The target was a DUF5329 domain-containing protein from Pseudomonadota, or possibly a single domain of it, and the binder was a 120-residue nanobody. All structures and effects on binding were estimated computationally, and none was measured.

Target sequence: MRRVVAVLSSCCALAQAAPPPAPVQAEIDALLAGLQASGCEFQRNGRWHAGAEAVAHLQKKRDYLENRDAIRSTEDFIGLAASESSMSSQPYRVRCAGAEPVDSRAWLLQRLQELRRKKP

Starting nanobody sequence: QVQLQESGGGLVQAGGSLRLSCAASGSISSSFGVGWYRQAPGKQRELVAHSFKGVATNYADSVKGRFTISRDNAKNTVYLQMNSLKPEDTAVYYCNAGYIDDSDYLIDYWGQGTQVTVSS

Backbone model:
């Protein structure tokens, strides 16, 4: 039985931007999954969104930036995609039950530190 | 609706310098990602430089230390300073500005391009 060999298309580098390193991708995935599972709300431009809507928005910004090879670290994702509105430059905020809202940048950086402390 | 117009291209000797300008017909606030791309004959368009929130976020390896992206928000203009030019920098240079809006739509504007030719 012949092996089906996937033909490596000679696509130029522009057609297929290099993805961020796998550990960075895993950290971003974990931050987004954590936001969705947190039960916290995410504010952009004065409106509060549930975790699933927040994750969908941040994933679109992630995809945009990755297509421009602009994300090389998890901190790049937090700073460029998840910290403030592209339109208004107003900070994104996170609100969890019983707590005052905090800037999304600070919230996500704290979550990132927690992730890095829990590595096997 | 934003229209982008590049200028400053031309013929230059190797080792020389050029400054490309990209004038926008509307505001290109700090919320826009801005970038320069180039396309040499027979090649795919490649990213040259990208900036977000007034900070350069990426340079192609081939131009690092020689090219600098900047912007003047008061003039709605993005610049590419090109120093120590080499024949391999010969290409049509394109300006790009864009962002993901709060309704999850990609907003993406491209200029018509300006020719840069570096002779040996």
């Amino acid at each position: 039985m012949r092996r089906v060999v996937a033909v490596l298309s000679s696509c130029c580098a522009l057609a297929q931007a290099a993805p961020p390193p796998a550990p960075v991708q895993a950290e971003i995935d974990a931050l987004l999954a954590g936001l969705q599972a947190s039960g916290c709300e995410f504010q952009r431009n004065g409106r509060w969104h549930a975790g699933a809507e927040a994750v969908a928005h941040l994933q679109k910004k992630r995809d945009y930036l990755e297509n421009r090879d602009a994300i090389r670290s998890t901190e790049d994702f937090i700073g460029l995609a998840a910290s403030e509105s592209s339109m208004s430059s107003q900070p994104y905020r996170v609100r969890c039950a019983g707590a005052e809202p905090v800037d999304s940048r600070a919230w996500l950086l704290q979550r990132l530190q927690e992730l890095r402390r829990k590595k096997p | 609706q934003v229209q982008l117009q590049e200028s400053g291209g031309g013929l230059v000797q190797a080792g020389g310098s050029l400054r490309l300008s990209c004038a926008a017909s509307g505001s290109i606030s700090s919320s826009f990602g801005v970038g320069w791309y180039r396309q040499a004959p027979g090649k795919q368009r490649e990213l040259v430089a990208h900036s977000f929130k007034g900070v350069a976020t990426n340079y192609a390896d081939s131009v690092k230390g020689r090219f600098t992206i900047s912007r003047d928000n008061a003039k709605n203009t993005v610049y590419l300073q090109m120093n120590s030019l080499k024949p391999e920098d010969t290409a049509v240079y394109y300006c790009n500005a864009g962002y993901i809006d709060d309704s999850d739509y990609l907003i993406d504007y491209w200029g018509q391009g300006t020719q840069v030719t570096v002779s040996s």

Residues were numbered sequentially along each chain, without an antibody numbering scheme. In the starting model, the nanobody's CDR3 loop lay against a target helix. Its I100 packed on target K60, K61 and Y64, L106 and the backbone of G98 met target Y64, and N96 and D108 bonded to target R68. Binder D104 hydrogen-bonded to target H57, and D102 to target R44, N45 and S85. Binder S31 in CDR1 and Y99 in CDR3 met the target loop around S86, while CDR2 reached target R68, D69, L80 and E84. Each variant was compared with the reference, the best design up to that point.

## Variant 1: H50E and I100G

H50E was introduced in CDR2 and I100G in CDR3, with no change in predicted binding. Binder H50 had packed on target R68, whereas glutamate only grazed R68 and D69. Glycine gave up the isoleucine's packing on target K60, K61 and Y64. The nanobody shifted, and new contacts, including binder V55 on target L80, may have offset these losses. Neither mutation was kept.

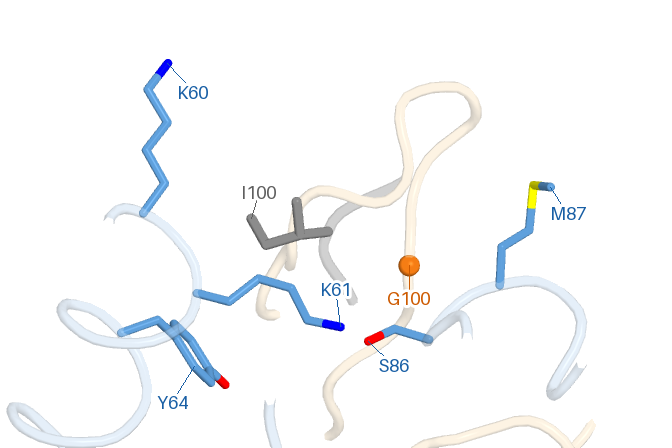
I100G with target K60, K61, Y64, S86 and M87; in the close-ups, old side chains are gray, new ones orange and target residues blue. Only one of the repeated predictions is pictured each time, with dashes for its possible hydrogen bonds; the text follows the consensus of the predictions, so the two can differ.

## Variant 2: F52E and D102E

With F52E in CDR2 and D102E in CDR3, predicted affinity stayed about where it was. In a shifted pose, binder E52 packed on target L80, as phenylalanine had, and also on L65. Binder E102 preserved the hydrogen bonds to target R44, N45 and S85, suggesting that this polar site could accommodate a longer acid. The reference was unchanged.

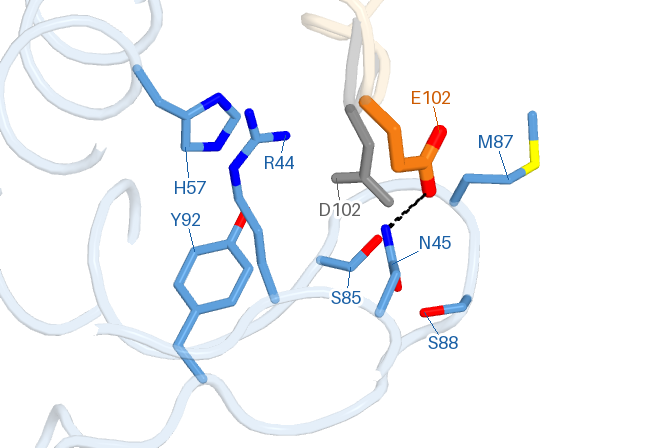
D102E with target R44, N45, H57, S85, M87, S88 and Y92.

## Variant 3: N96F and I100T

Carrying N96F and I100T in CDR3, the binder was predicted to bind less well than the reference. No reliable pose emerged. Phenylalanine could not reproduce the hydrogen bond from binder N96 to target R68, and threonine offered less nonpolar surface to target K60, K61 and Y64. Because glycine at position 100 had been tolerated in variant 1, lost bulk alone was an unconvincing explanation. Both were discarded.

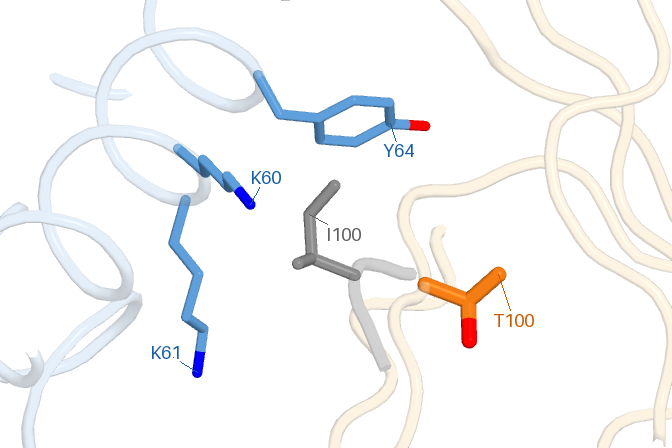
I100T with target K60, K61 and Y64.

## Variant 4: F52T

F52T was introduced alone in CDR2, and predicted binding improved. Threonine still packed on target L80, but the pose adjusted. Binder S29 gained a hydrogen bond to the backbone of target S86, binder S31 bonded to target E84, and binder A56 packed on target A70. The compact side chain may have let the neighboring loops settle more favorably. This variant became the reference.

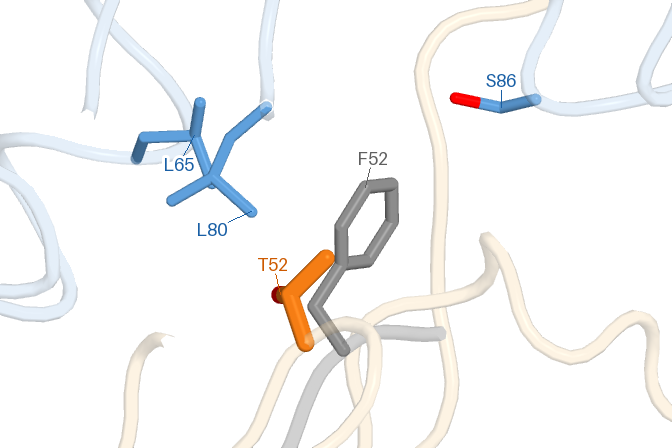
F52T with target L65, L80 and S86.

## Variant 5: N96D and L106M

With N96D and L106M in CDR3, predicted affinity fell. Binder N96 had by then been only marginally in contact with target R68, while L106 had packed on target Y64. The complex could not be modelled with confidence, leaving it unclear whether the added charge or the more flexible methionine was responsible. Neither was retained.

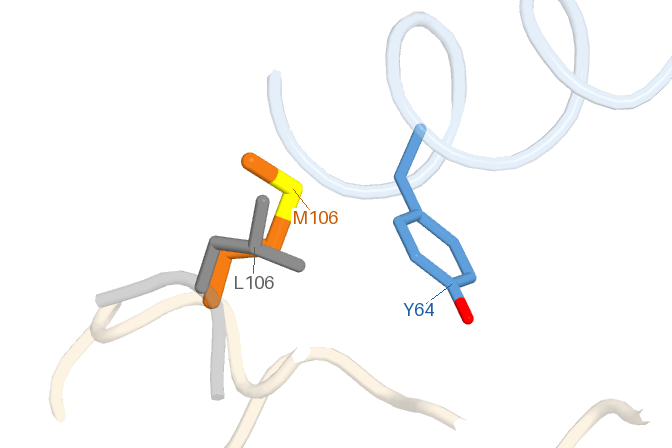
L106M with target Y64.

## Variant 6: S31H and T52F

Carrying S31H in CDR1 and the reversion T52F in CDR2, the binder was impaired in predicted binding. Histidine packed on target S86 and M87 but lacked the serine's hydrogen bond to target E84. Phenylalanine covered target L65 and L80, yet the pose moved, breaking the bond from binder S29 to target S86 and the salt bridge from binder K53 to target E84. This agreed with a preference for threonine at position 52, although S31H may have contributed. The reference stood.

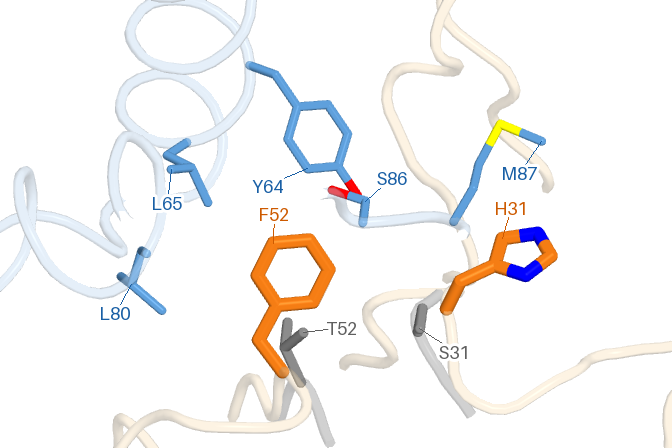
S31H and T52F with target Y64, L65, L80, S86 and M87, the old binder overlaid on the new pose.

## Variant 7: D102V

D102V was made in CDR3, and predicted binding declined sharply. The aspartate had hydrogen-bonded to target N45 and S85, which a valine side chain cannot do, and no dependable pose remained. Together with the tolerance of glutamate in variant 2, this suggested that the site needed a hydrogen-bond acceptor. Aspartate was retained.

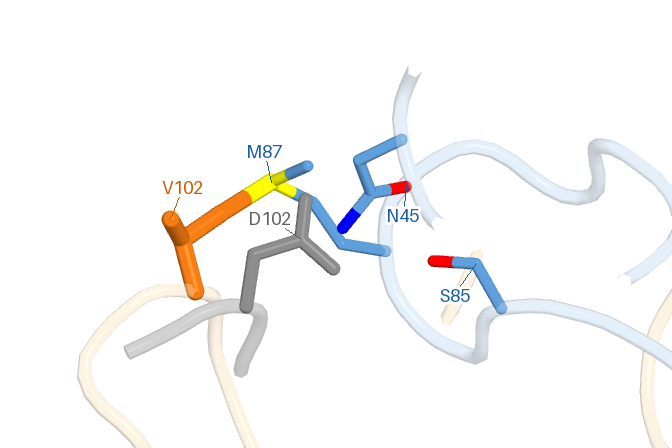
D102V with target N45, S85 and M87.

## Variant 8: D101S and D108E

With D101S and D108E in CDR3, predicted affinity rose substantially. Binder D101 had packed on target M87, whereas serine merely brushed target H57. Binder E108 maintained the salt bridge to target R68. As the pose shifted, binder D102 exchanged its bond to target S85 for a salt bridge with R44, binder S31 bonded to target S89, and binder T57 replaced A56 against target A70. A longer reach at position 108 or the removal of a charge next to D102 could have permitted this arrangement. Both mutations were carried forward.

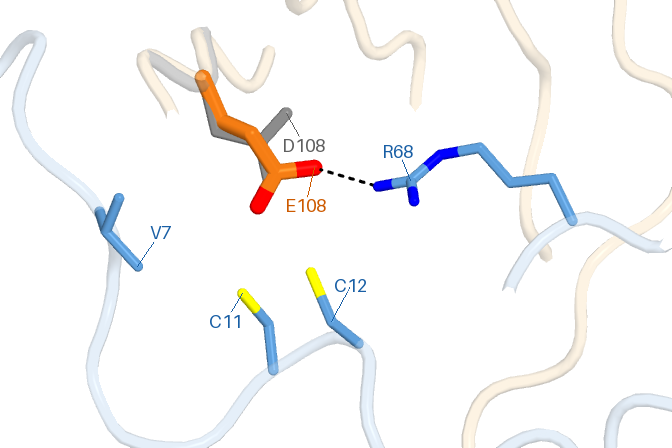
D108E with target V7, C11, C12 and R68, the old binder overlaid on the new pose.

## Variant 9: A56Y

Carrying A56Y in CDR2, the binder was expected to bind more weakly. Alanine had made no persistent contact, and tyrosine reached target D76 and L80. However, binder T57 left target A70, and binder D102 regained target S85 while losing its salt bridge to R44 and its packing on N45. The new aromatic contact apparently did not repay those losses, and it was not adopted.

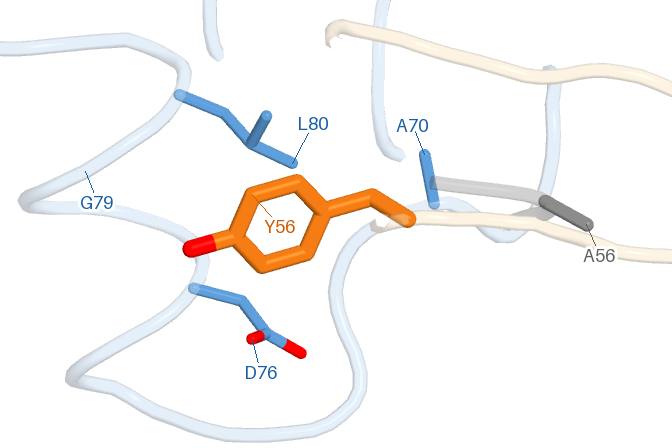
A56Y with target A70, D76, G79 and L80, the old binder overlaid on the new pose.

## Variant 10: L106I

L106I was introduced in CDR3, with a large decline in predicted binding. Isoleucine still packed on target Y64, but the nanobody moved, and binder S29 and S31 lost contacts with target E84 and S86. Branching closer to the backbone may have changed how CDR3 sat on the helix, with consequences as far away as CDR1. Leucine was kept.

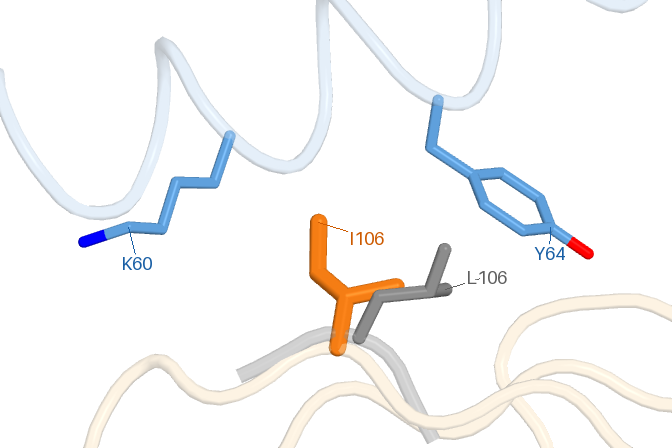
L106I with target K60 and Y64.

## Variant 11: I100L and Y109G

With I100L and Y109G in CDR3, predicted affinity fell steeply. Binder I100 had packed on target K60, K61 and Y64, while Y109 had no lasting target contact. No credible pose was obtained. Leucine may have fitted the helix differently, or glycine may have loosened the base of the loop, but the effects could not be separated. Both were dropped.

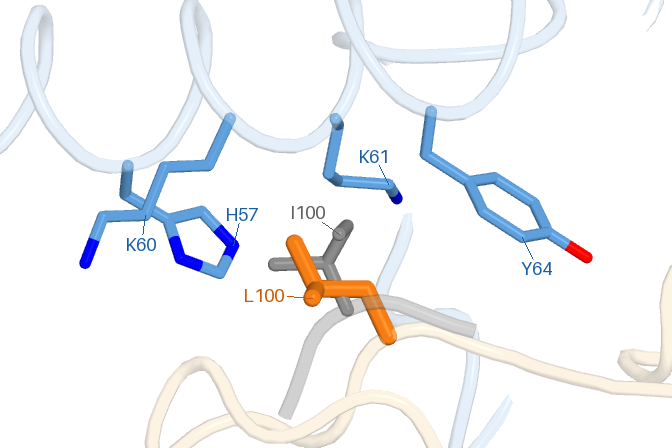
I100L with target H57, K60, K61 and Y64.

## Variant 12: F32M and H50Y

Carrying F32M in CDR1 and H50Y in CDR2, the binder was essentially unchanged in predicted binding. Methionine retained little of the phenylalanine's packing on target S86, while tyrosine extended the histidine's contact with target R68 to L65 and A70. A loss in one loop may have balanced a gain in the other. The reference remained in place.

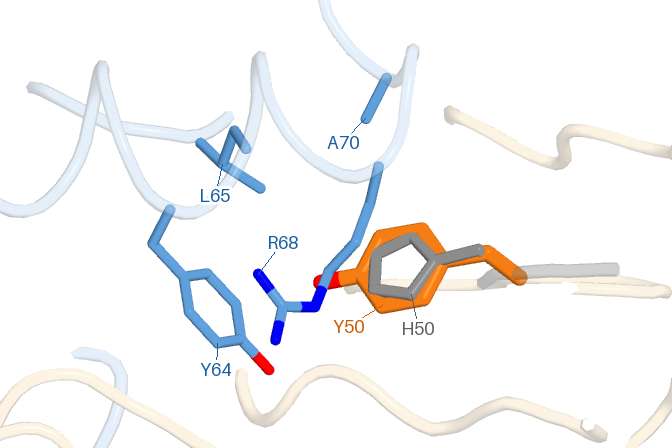
H50Y with target Y64, L65, R68 and A70.

## Variant 13: G98D and S101M

G98D and S101M were made in CDR3, and predicted binding deteriorated markedly. The backbone of binder G98 had hydrogen-bonded to target Y64, whereas S101 had scarcely touched target H57. The variant could not be placed reliably. An aspartate may have crowded the close backbone approach to the tyrosine, though the larger methionine could also have interfered. Neither was kept.

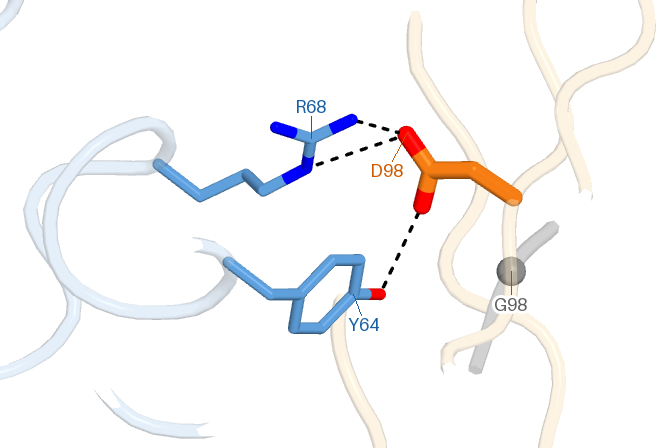
G98D with target Y64 and R68.

## Variant 14: G33R and Y99W

With G33R in CDR1 and Y99W in CDR3, predicted affinity dropped greatly. Binder G33 had lightly touched target Y64, and Y99 had packed on target S86 and M87. The resulting pose was uncertain. Arginine would have brought positive charge toward a helix already bearing lysines and arginine, and tryptophan may have been too broad for the target loop. The pair was discarded.

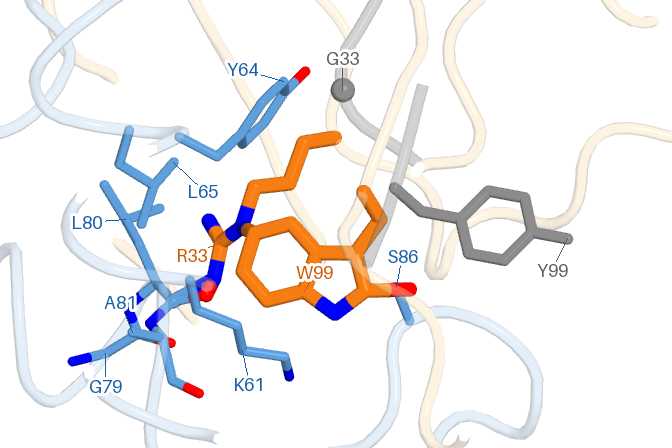
Y99W and G33R with target K61, Y64, L65, G79, L80, A81 and S86.

## Variant 15: S31G and G33I

Carrying S31G and G33I in CDR1, the binder was improved in predicted binding. Glycine surrendered the serine's hydrogen bonds to target E84 and S89, while isoleucine turned a glancing contact with target Y64 into packing on Y64, L65 and R68. The pose shifted, bringing binder S29 onto target M87 and letting binder D102 bond to target S85 and Y92. Nonpolar packing on the helix plausibly helped, but neither mutation was tested alone. Both entered the reference.

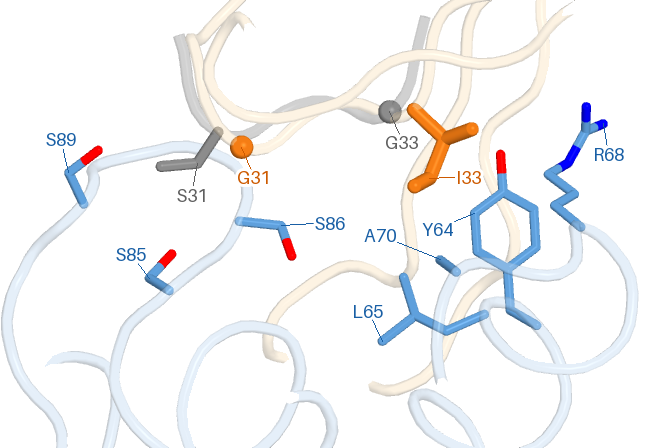
S31G and G33I with target Y64, L65, R68, A70, S85, S86 and S89.

## Variant 16: S29N and I33G

S29N and the reversion I33G were introduced in CDR1, with no appreciable change in predicted binding. Glycine lost most of the isoleucine's helix packing. Asparagine kept the serine's bond to the backbone of target S86 and exchanged the one to M87 for a bond to S89. Either asparagine compensated, or isoleucine mattered less than its contacts implied. The reference kept S29 and I33.

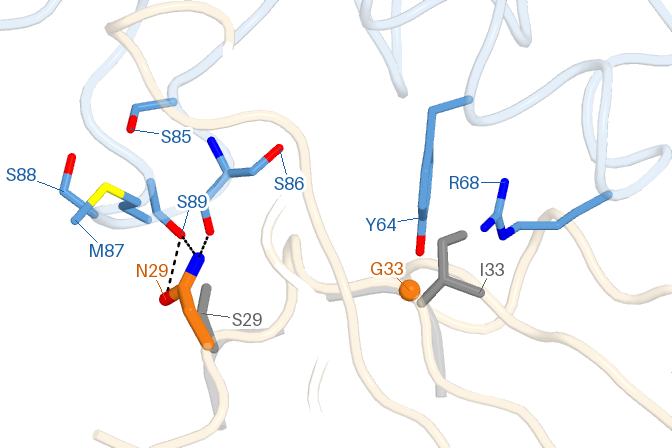
S29N and I33G with target Y64, R68, S85, S86, M87, S88 and S89.

## Variant 17: D104G and L106I

With D104G and L106I in CDR3, predicted affinity fell sharply. Glycine removed a salt bridge to target R44, a hydrogen bond to H57 and most of the packing on K60. Binder I106 stayed on target Y64, but the pose moved and CDR2 lost contacts with target A70 and L80. Since L106I alone had been strongly unfavorable in variant 10, the cost of D104G remained unknown. Neither was adopted.

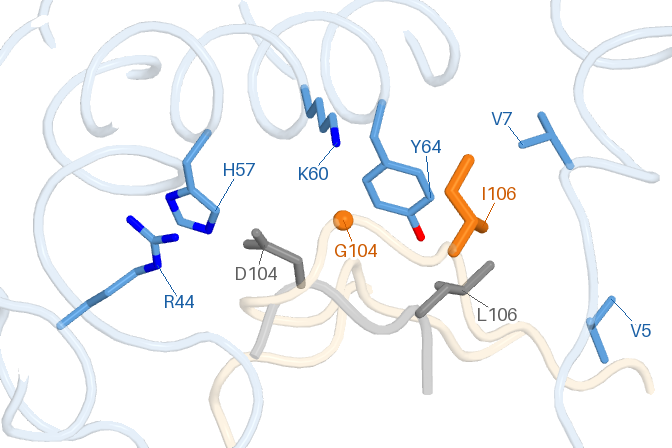
D104G and L106I with target V5, V7, R44, H57, K60 and Y64.

## Variant 18: T57I and S101F

Carrying T57I in CDR2 and S101F in CDR3, the binder was severely impaired in predicted binding. Binder T57 had packed on target A70, S101 had only skimmed target H57, and the variant yielded no trustworthy pose. As in variant 13, a large hydrophobic residue at position 101 accompanied the decline, but again a second mutation could have been responsible. Both were set aside.

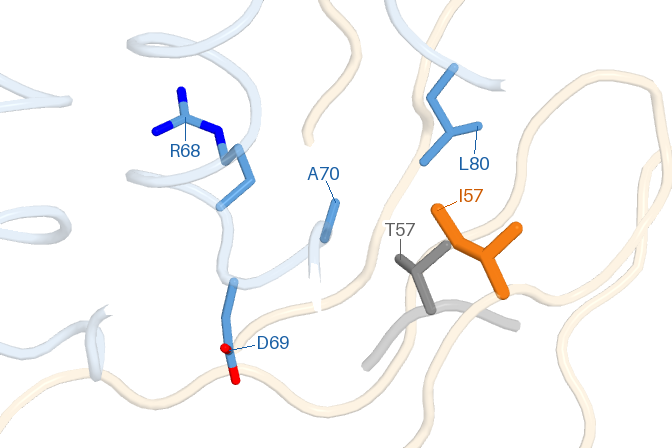
T57I with target R68, D69, A70 and L80.

## Variant 19: F32L

F32L was made in CDR1, and predicted binding declined greatly. Phenylalanine had packed on target M87, whereas leucine only grazed S86, and the altered pose separated binder T57 from target A70. The ring probably supported this pose, although methionine had been tolerated alongside H50Y in an earlier reference. Phenylalanine was retained.

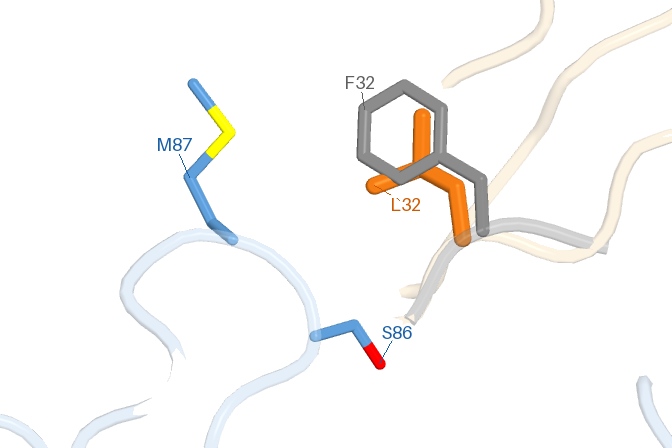
F32L with target S86 and M87.

## Final design and target preferences

The best design was variant 15, which carried S31G, G33I, F52T, D101S and D108E. It had a confidently modelled interface and was predicted to bind far better than the starting nanobody.

Final nanobody sequence: QVQLQESGGGLVQAGGSLRLSCAASGSISSGFIVGWYRQAPGKQRELVAHSTKGVATNYADSVKGRFTISRDNAKNTVYLQMNSLKPEDTAVYYCNAGYISDSDYLIEYWGQGTQVTVSS

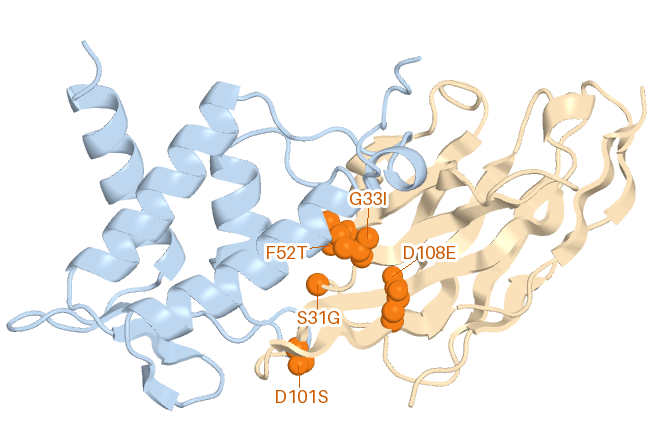
The final complex, with the target pale blue, the binder pale orange and side chains differing from the start as orange spheres.

The predictions favored nonpolar packing around target Y64, supplied by binder I33, I100 and L106 beside the backbone of G98. Of these, leucine at 106 had the clearest support, since positions 33 and 100 each tolerated glycine in a paired variant. Acidic residues suited the flanking sites, with binder D102 and D104 facing the target region around R44 and H57, and E108 pairing with target R68. At the target S86–M87 loop, the models favored aromatic F32 and Y99 and a hydrogen-bonding side chain at binder position 29. In CDR2, they favored compact T52 on target L80, accompanied by T57 on target A70 and K53 paired with target E84.

The clearest substitutions to avoid were D102V, L106I, F32L and A56Y, each predicted to weaken binding on its own. Paired mutations also cautioned, less conclusively, against bulk at binder positions 98 and 101 and arginine at 33. Overall, the predictions favored side chains that let all three loops engage together over those that added a local contact at the expense of others.